Q: What chemical problem does this site pose?

A: The target, a TetR family transcriptional regulator from Burkholderiaceae, presents a largely helical surface where hydrophobic side chains lie among acidic, basic and polar ones. The binder, a nanobody, has to cover the greasy parts while accommodating the charges around them. All structures and binding effects here are computed, not measured.

Q: The target sequence is: MKTYNPESAPEPEAWLELDEQERIVLVEAWHRAAHIKLPNVTAHAAFHTIVENQIALNLEPVVRAMHRLTTAGLTRHDAIHAIASVVAEHVFDVLNTGKRDDTDASQARYLAAVERLTAATWRESGD

The starting nanobody is: EVQLQASGGGLVQPGGSLRLSCAASGITDDPIILSWYRQAPGKQREVVATIIYPDFTLYQDSVEGRFTISRDMAKNTVYLQMNSLKPEDTAVYFCNALKVRGGFEQYWGQGTQVTVSS

The predicted pose of the binder on its target:
């Protein structure tokens, strides 16, 4: 895989064959080439990549959220951003608890947050 | 299976420095977030520094400017350089990996004791 464009879903097997550093570099390169101003492009690229990984793994709540968001009028890239914001929030919650968490319960909280995400709530929070 | 081993603790005077190392094994895919935590006696374990792959770093306010988290990709090792150490930095330090592929799975290392005392 030579290039990445978030508006075109990558082939799942080809995407998952890359190591994570390669995926993040592809995502970061696209954001820089598109001249999108970001406070921290590397952190953004990392969370964006996590969402693409989950889509490629066919994680059903994420796939449903992508469909819901794009049907509501978001571009594929904006839908990924909306889910990435849920990923980031969940990661920081896990880090801040400071104790062994029940992995199944933590996963369930993340997936529930993804299921609650709508285009309306994201548009209201985004600007 | 991810396994983490922290080392490099010890006794140091206030103002001194230590470098902690956390060797990781069983990592076959690098979608992990690496953190250092500490736990002082009678207190809850707290996150001190986090590195989000490859180079985005976050620090607890009390250590920012004094501690630096870094990673050596070739050695699968994460480091915590601790400078200007204070008695309140005395704790057991733990490394943590958060694996985010397919789910959110935490892996903990055994701790290493850091004691800052005159």

How are residues numbered?

A: Sequentially along each chain, not by an antibody scheme. Substitutions are always in the binder, and each design is compared with the parent sequence, the best one so far.

Q: The first design is P31→R + P54→S. In CDR1, P31 has no steady contact, while P54 in CDR2 rests against target T42. Suppose I say the pair would impair recognition. True?

A: True, recognition is predicted to suffer, so the parent sequence stays. R31 forms a salt bridge with target E20, but S54 loses hold of T42. The lost packing, or the loss of two backbone-stiffening prolines, may outweigh the new charge pair, though neither substitution can be blamed alone.

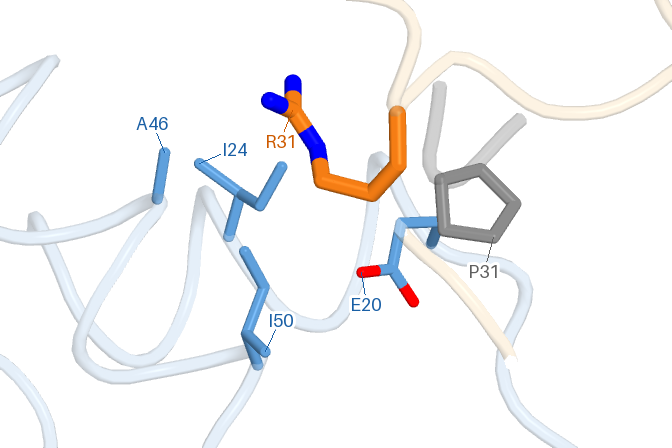
P31→R near target E20, I24, A46 and I50, with the old side chain gray, the new one orange and the target's residues blue. Only one of the repeated predictions is pictured each time, with dashes for its possible hydrogen bonds; the text counts only contacts that most of the models share.

Q: G103 in CDR3 only grazes target Q107. Does G103→R leave binding intact?

A: Yes, and it improves predicted binding. R103 lies against Q107 and forms a salt bridge with target D104. The likely benefit is that a side chain now reaches a polar patch that glycine leaves uncovered. This design becomes the parent sequence.

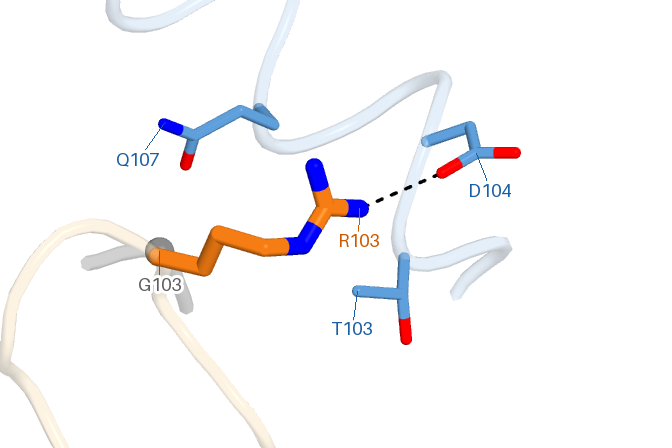
G103→R with target T103, D104 and Q107.

Q: Also in CDR3, V100 touches target I50. R101 lies on target L57 and makes a backbone hydrogen bond to Q54, but sits near the target's like-charged R23. Explain what V100→H + R101→D does.

A: It leaves predicted binding about the same, and the pair is not kept. H100 retains I50 and adds packing and a hydrogen bond with Q54, while D101 makes no steady contact. Gains at one position may offset losses at the other.

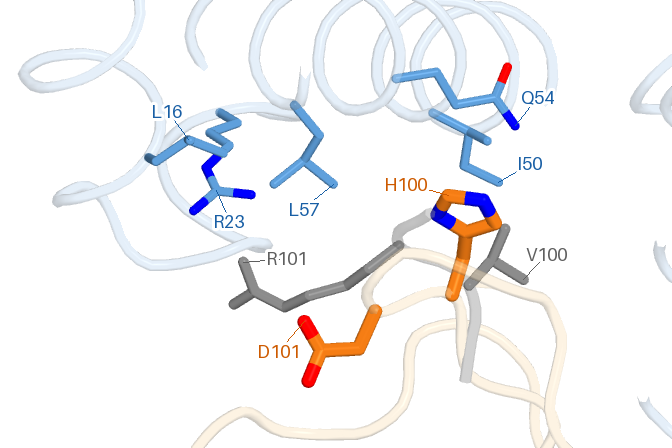
V100→H + R101→D with target L16, R23, I50, Q54 and L57.

Q: Take R101→L alone, replacing that same arginine between target R23, Q54 and L57. Does this variant bind less well than the parent sequence?

A: No, about as well in the model, so R101 stays. L101 touches target N53 and L57, shedding both the repulsion and the Q54 bond. Elsewhere, binder D29, Y53 and P54 gain contacts, while G102 and F104 each lose one. These changes appear to cancel.

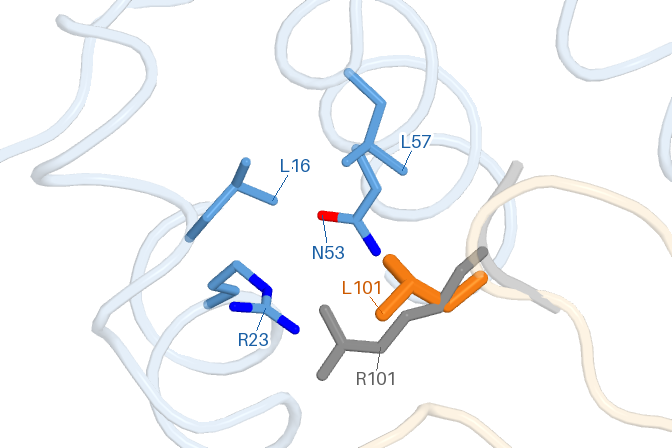
R101→L with target L16, R23, N53 and L57.

Q: F104 in CDR3 nestles against target V87, H90, V91 and Y110, and its backbone bonds to Q107. If the parent sequence acquires F104→L, which way does binding move?

A: Downward, by prediction, so F104 stays. Leucine keeps only H90 and V91. Binder L98 shifts from target V91 to L95, and binder T50 and Q106 lose packing. The broad aromatic ring probably spans this patch in a way the smaller leucine cannot.

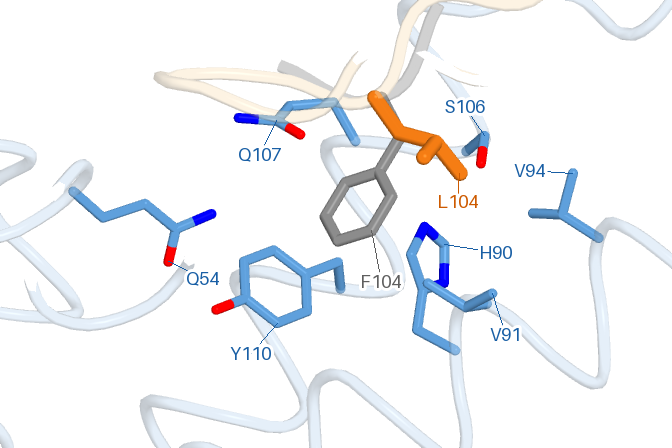
F104→L with target H90, V91, V94, Q107 and Y110.

Q: G102 in CDR3 contributes only a backbone hydrogen bond to target Q107. Should I expect G102→I to leave binding intact, or change it?

A: Expect a change for the better. I102 keeps that bond and settles against target L57 and L59, while binder R103 gains a hydrogen bond to the backbone of target T103. Covering two leucines with a hydrophobic side chain is the likely gain. The parent sequence now carries I102 and R103.

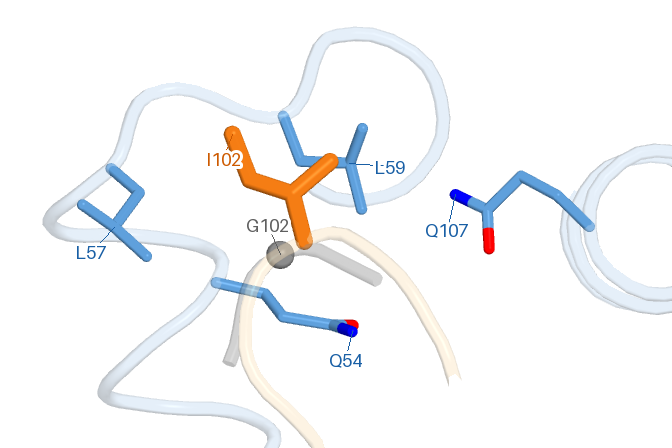
G102→I with target Q54, L57, L59 and Q107.

Q: D29 in CDR1 has no steady contact in this parent sequence. I claim D29→S would impair recognition. True?

A: Not true; predicted recognition stays steady, and D29 is retained. S29 merely brushes target E20, so the position seems too peripheral for this exchange to matter.

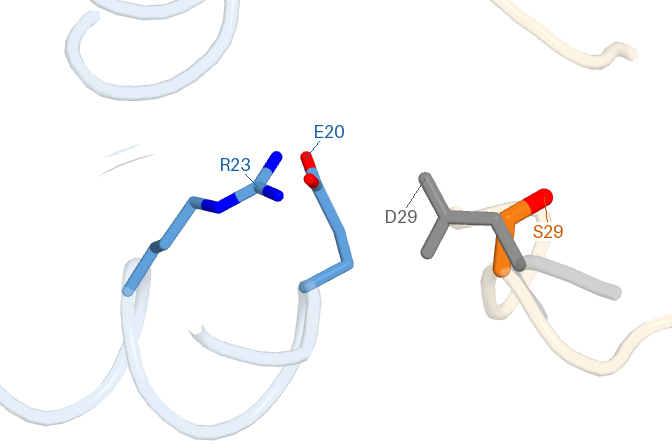
D29→S with target E20 and R23.

Q: Back to V100, which sits on target I50. Does V100→E leave binding intact?

A: No, it is predicted to impair binding and is dropped. E100 still touches I50 but brings a negative charge close to target E20. Binder V47 gains contact with target L95, yet R101 and R103 lose their hydrogen bonds with target Q54 and T103. Repulsion may be unsettling the loop.

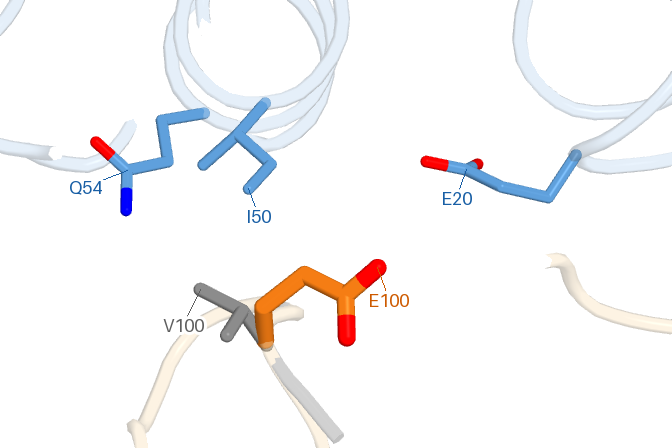
V100→E with target E20, I50 and Q54.

Q: With I102 present, F104 contacts target H90, V91 and Y110. Explain what F104→L does in this setting.

A: It impairs predicted binding here too. L104 keeps H90 and V91 and picks up target V94, but gives up Y110. Binder L98 loses V91 and V94, and binder Y37 loses its packing on target L95. The ring, which stays, seems both to reach Y110 and to help seat neighboring residues.

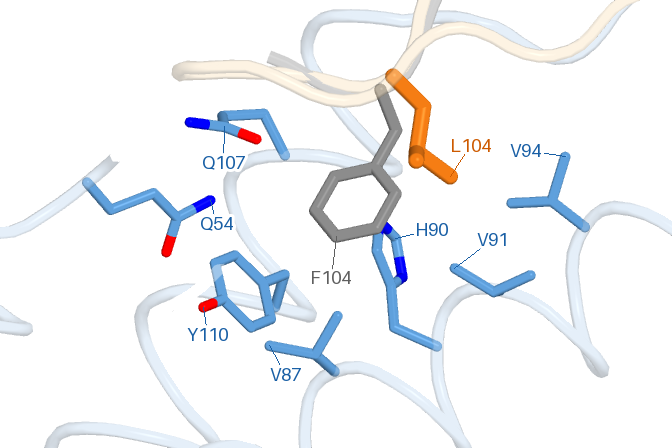
F104→L with target V87, H90, V91, V94 and Y110.

Q: I33 in CDR1 touches target V91 and L95, and P54 rests on target T42. Does the I33→A + P54→K variant bind less well than the parent sequence?

A: No, it is predicted to bind better, and both substitutions are carried forward. A33 keeps only L95, while K54, unlike the earlier serine, maintains contact with T42. Binder I32 moves from target E20 and I24 onto F47 and I50, binder D30 meets target Q21, and binder Y37 loses packing on L95. CDR1 may be settling onto a more hydrophobic surface, but the credit belongs to the pair.

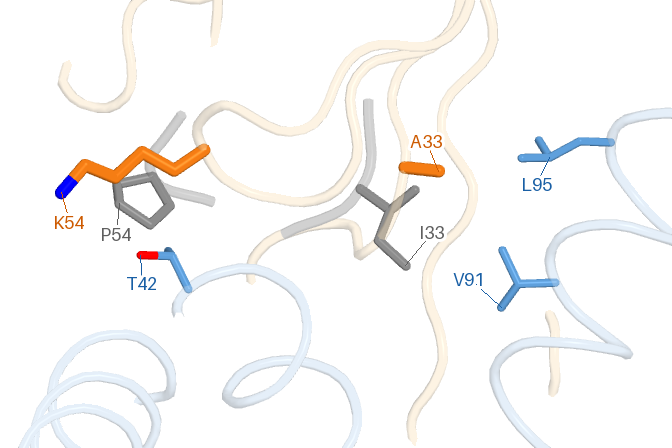
I33→A + P54→K with target T42, V91 and L95.

Q: L58 in CDR2 leans on target F92. If the parent sequence acquires L58→I, which way does binding move?

A: Probably nowhere; the prediction is flat, and L58 stays. Isoleucine meets F92 too, suggesting that either hydrophobic shape serves.

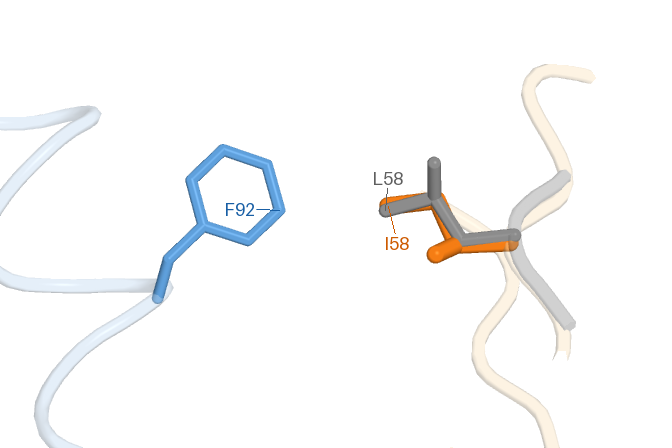
L58→I with target F92.

Q: F56 in CDR2 covers target N40 and A43. Should I expect F56→L to leave binding intact, or change it?

A: Expect it to stay intact. L56 keeps A43 and lets go of N40, so the ring's extra reach apparently adds little here. The parent sequence is unchanged.

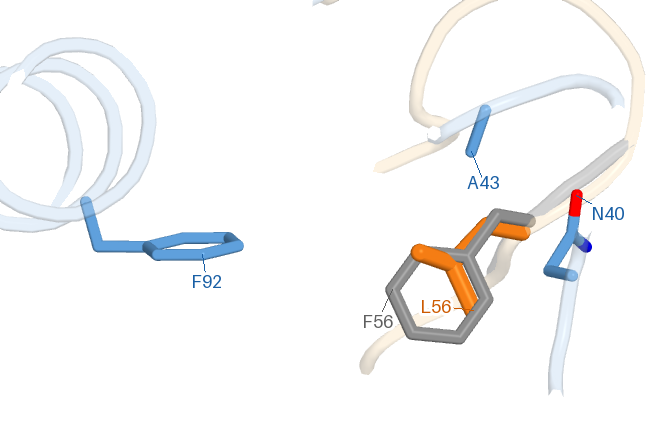
F56→L with target N40, A43 and F92.

Q: R101 still sits near target R23, touching L57 and bonding to Q54. I claim R101→W would impair recognition. True?

A: Not true; modelled recognition holds steady, and R101 remains. W101 keeps the Q54 backbone bond and spreads over target L16, R23, N53 and L57. Binder D29 no longer lies close to target E20, but I102 loses target L59. Extra coverage at one position may be paid for next door.

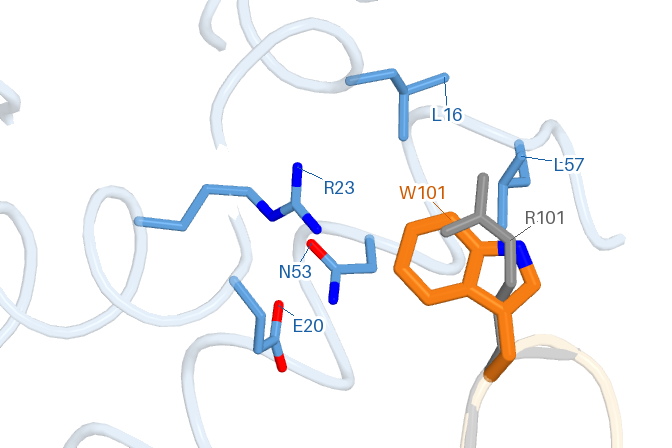
R101→W with target L16, E20, R23, N53 and L57.

Q: Does V100→L, at the valine resting on target I50, leave binding intact?

A: No, predicted binding falls, so valine stays. L100 still meets I50, while binder I102 loses target L59 and binder D29 eases away from target E20. The same shifts accompany R101→W without a penalty, so the contacts do not explain this result.

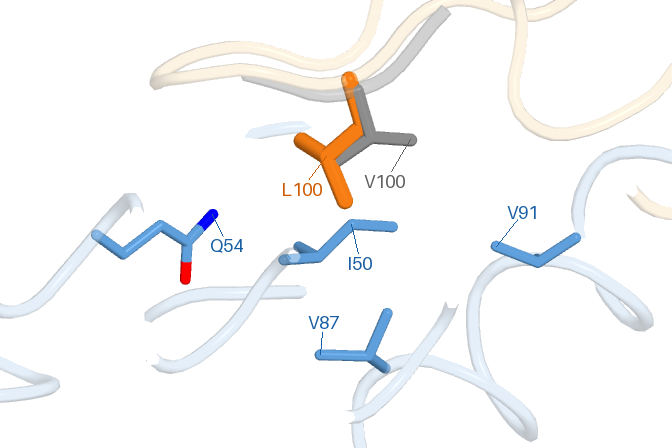
V100→L with target I50, Q54, V87 and V91.

Q: D30 in CDR1 touches and hydrogen-bonds to target Q21. R103 pairs with target D104 and lies on Q107. Explain what D30→V + R103→N does.

A: It leaves predicted binding essentially unchanged, and the pair is not adopted. V30 touches target E20 instead, and N103 touches target T103. The salt bridge may therefore be dispensable if another side chain meets this patch, although V30 could be masking a loss.

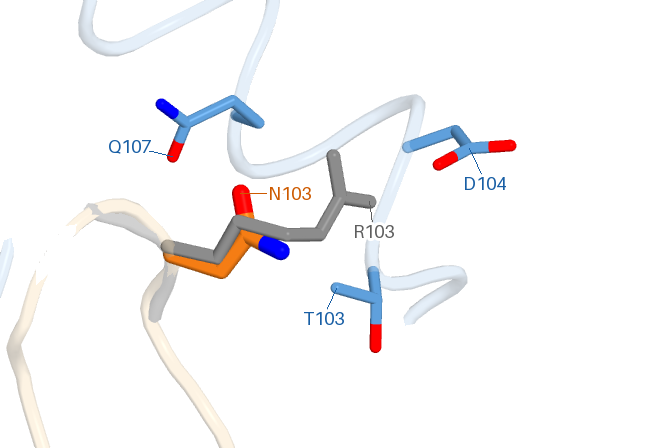
R103→N with target T103, D104 and Q107.

Q: Which design is best overall?

A: The one carrying I33→A + P54→K + G102→I + G103→R. It is predicted to bind far better than the start, with a confidently modelled interface.

Its sequence is: EVQLQASGGGLVQPGGSLRLSCAASGITDDPIALSWYRQAPGKQREVVATIIYKDFTLYQDSVEGRFTISRDMAKNTVYLQMNSLKPEDTAVYFCNALKVRIRFEQYWGQGTQVTVSS

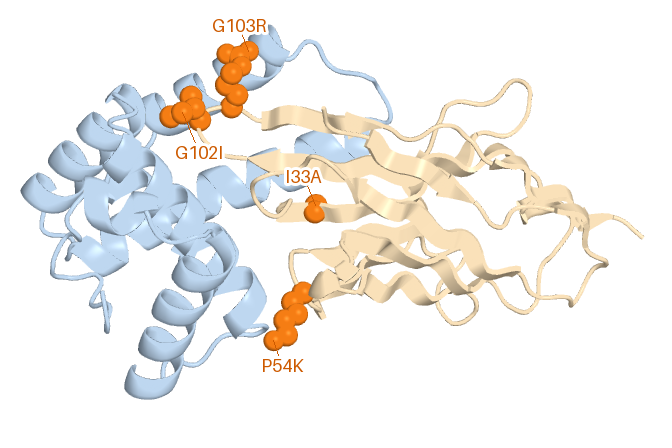
The final complex, with the target pale blue, the binder pale orange and side chains that differ from the start as orange spheres.

Q: What does this target want from a binder?

A: The predictions favor close hydrophobic coverage, especially from CDR3: aromatic F104 against target H90, V91 and Y110, compact V100 on target I50, and I102 on target L57 and L59. Position 103 does better with arginine than glycine beside target D104 and Q107, though its charge may not be essential.

A33 and K54 are favored together, with binder I32 lying on target F47 and I50. Binder L98 covers target V91, V94 and L95, but is never varied. Binder positions 56 and 58 accept the alternative hydrophobic residues tried, 29 accepts serine, and 101 tolerates leucine or tryptophan without gain.

The predictions argue against leucine at 104, glutamate or leucine at 100, and P31→R + P54→S. They also caution against prizing a new salt bridge or wider contact without checking what the neighboring residues lose.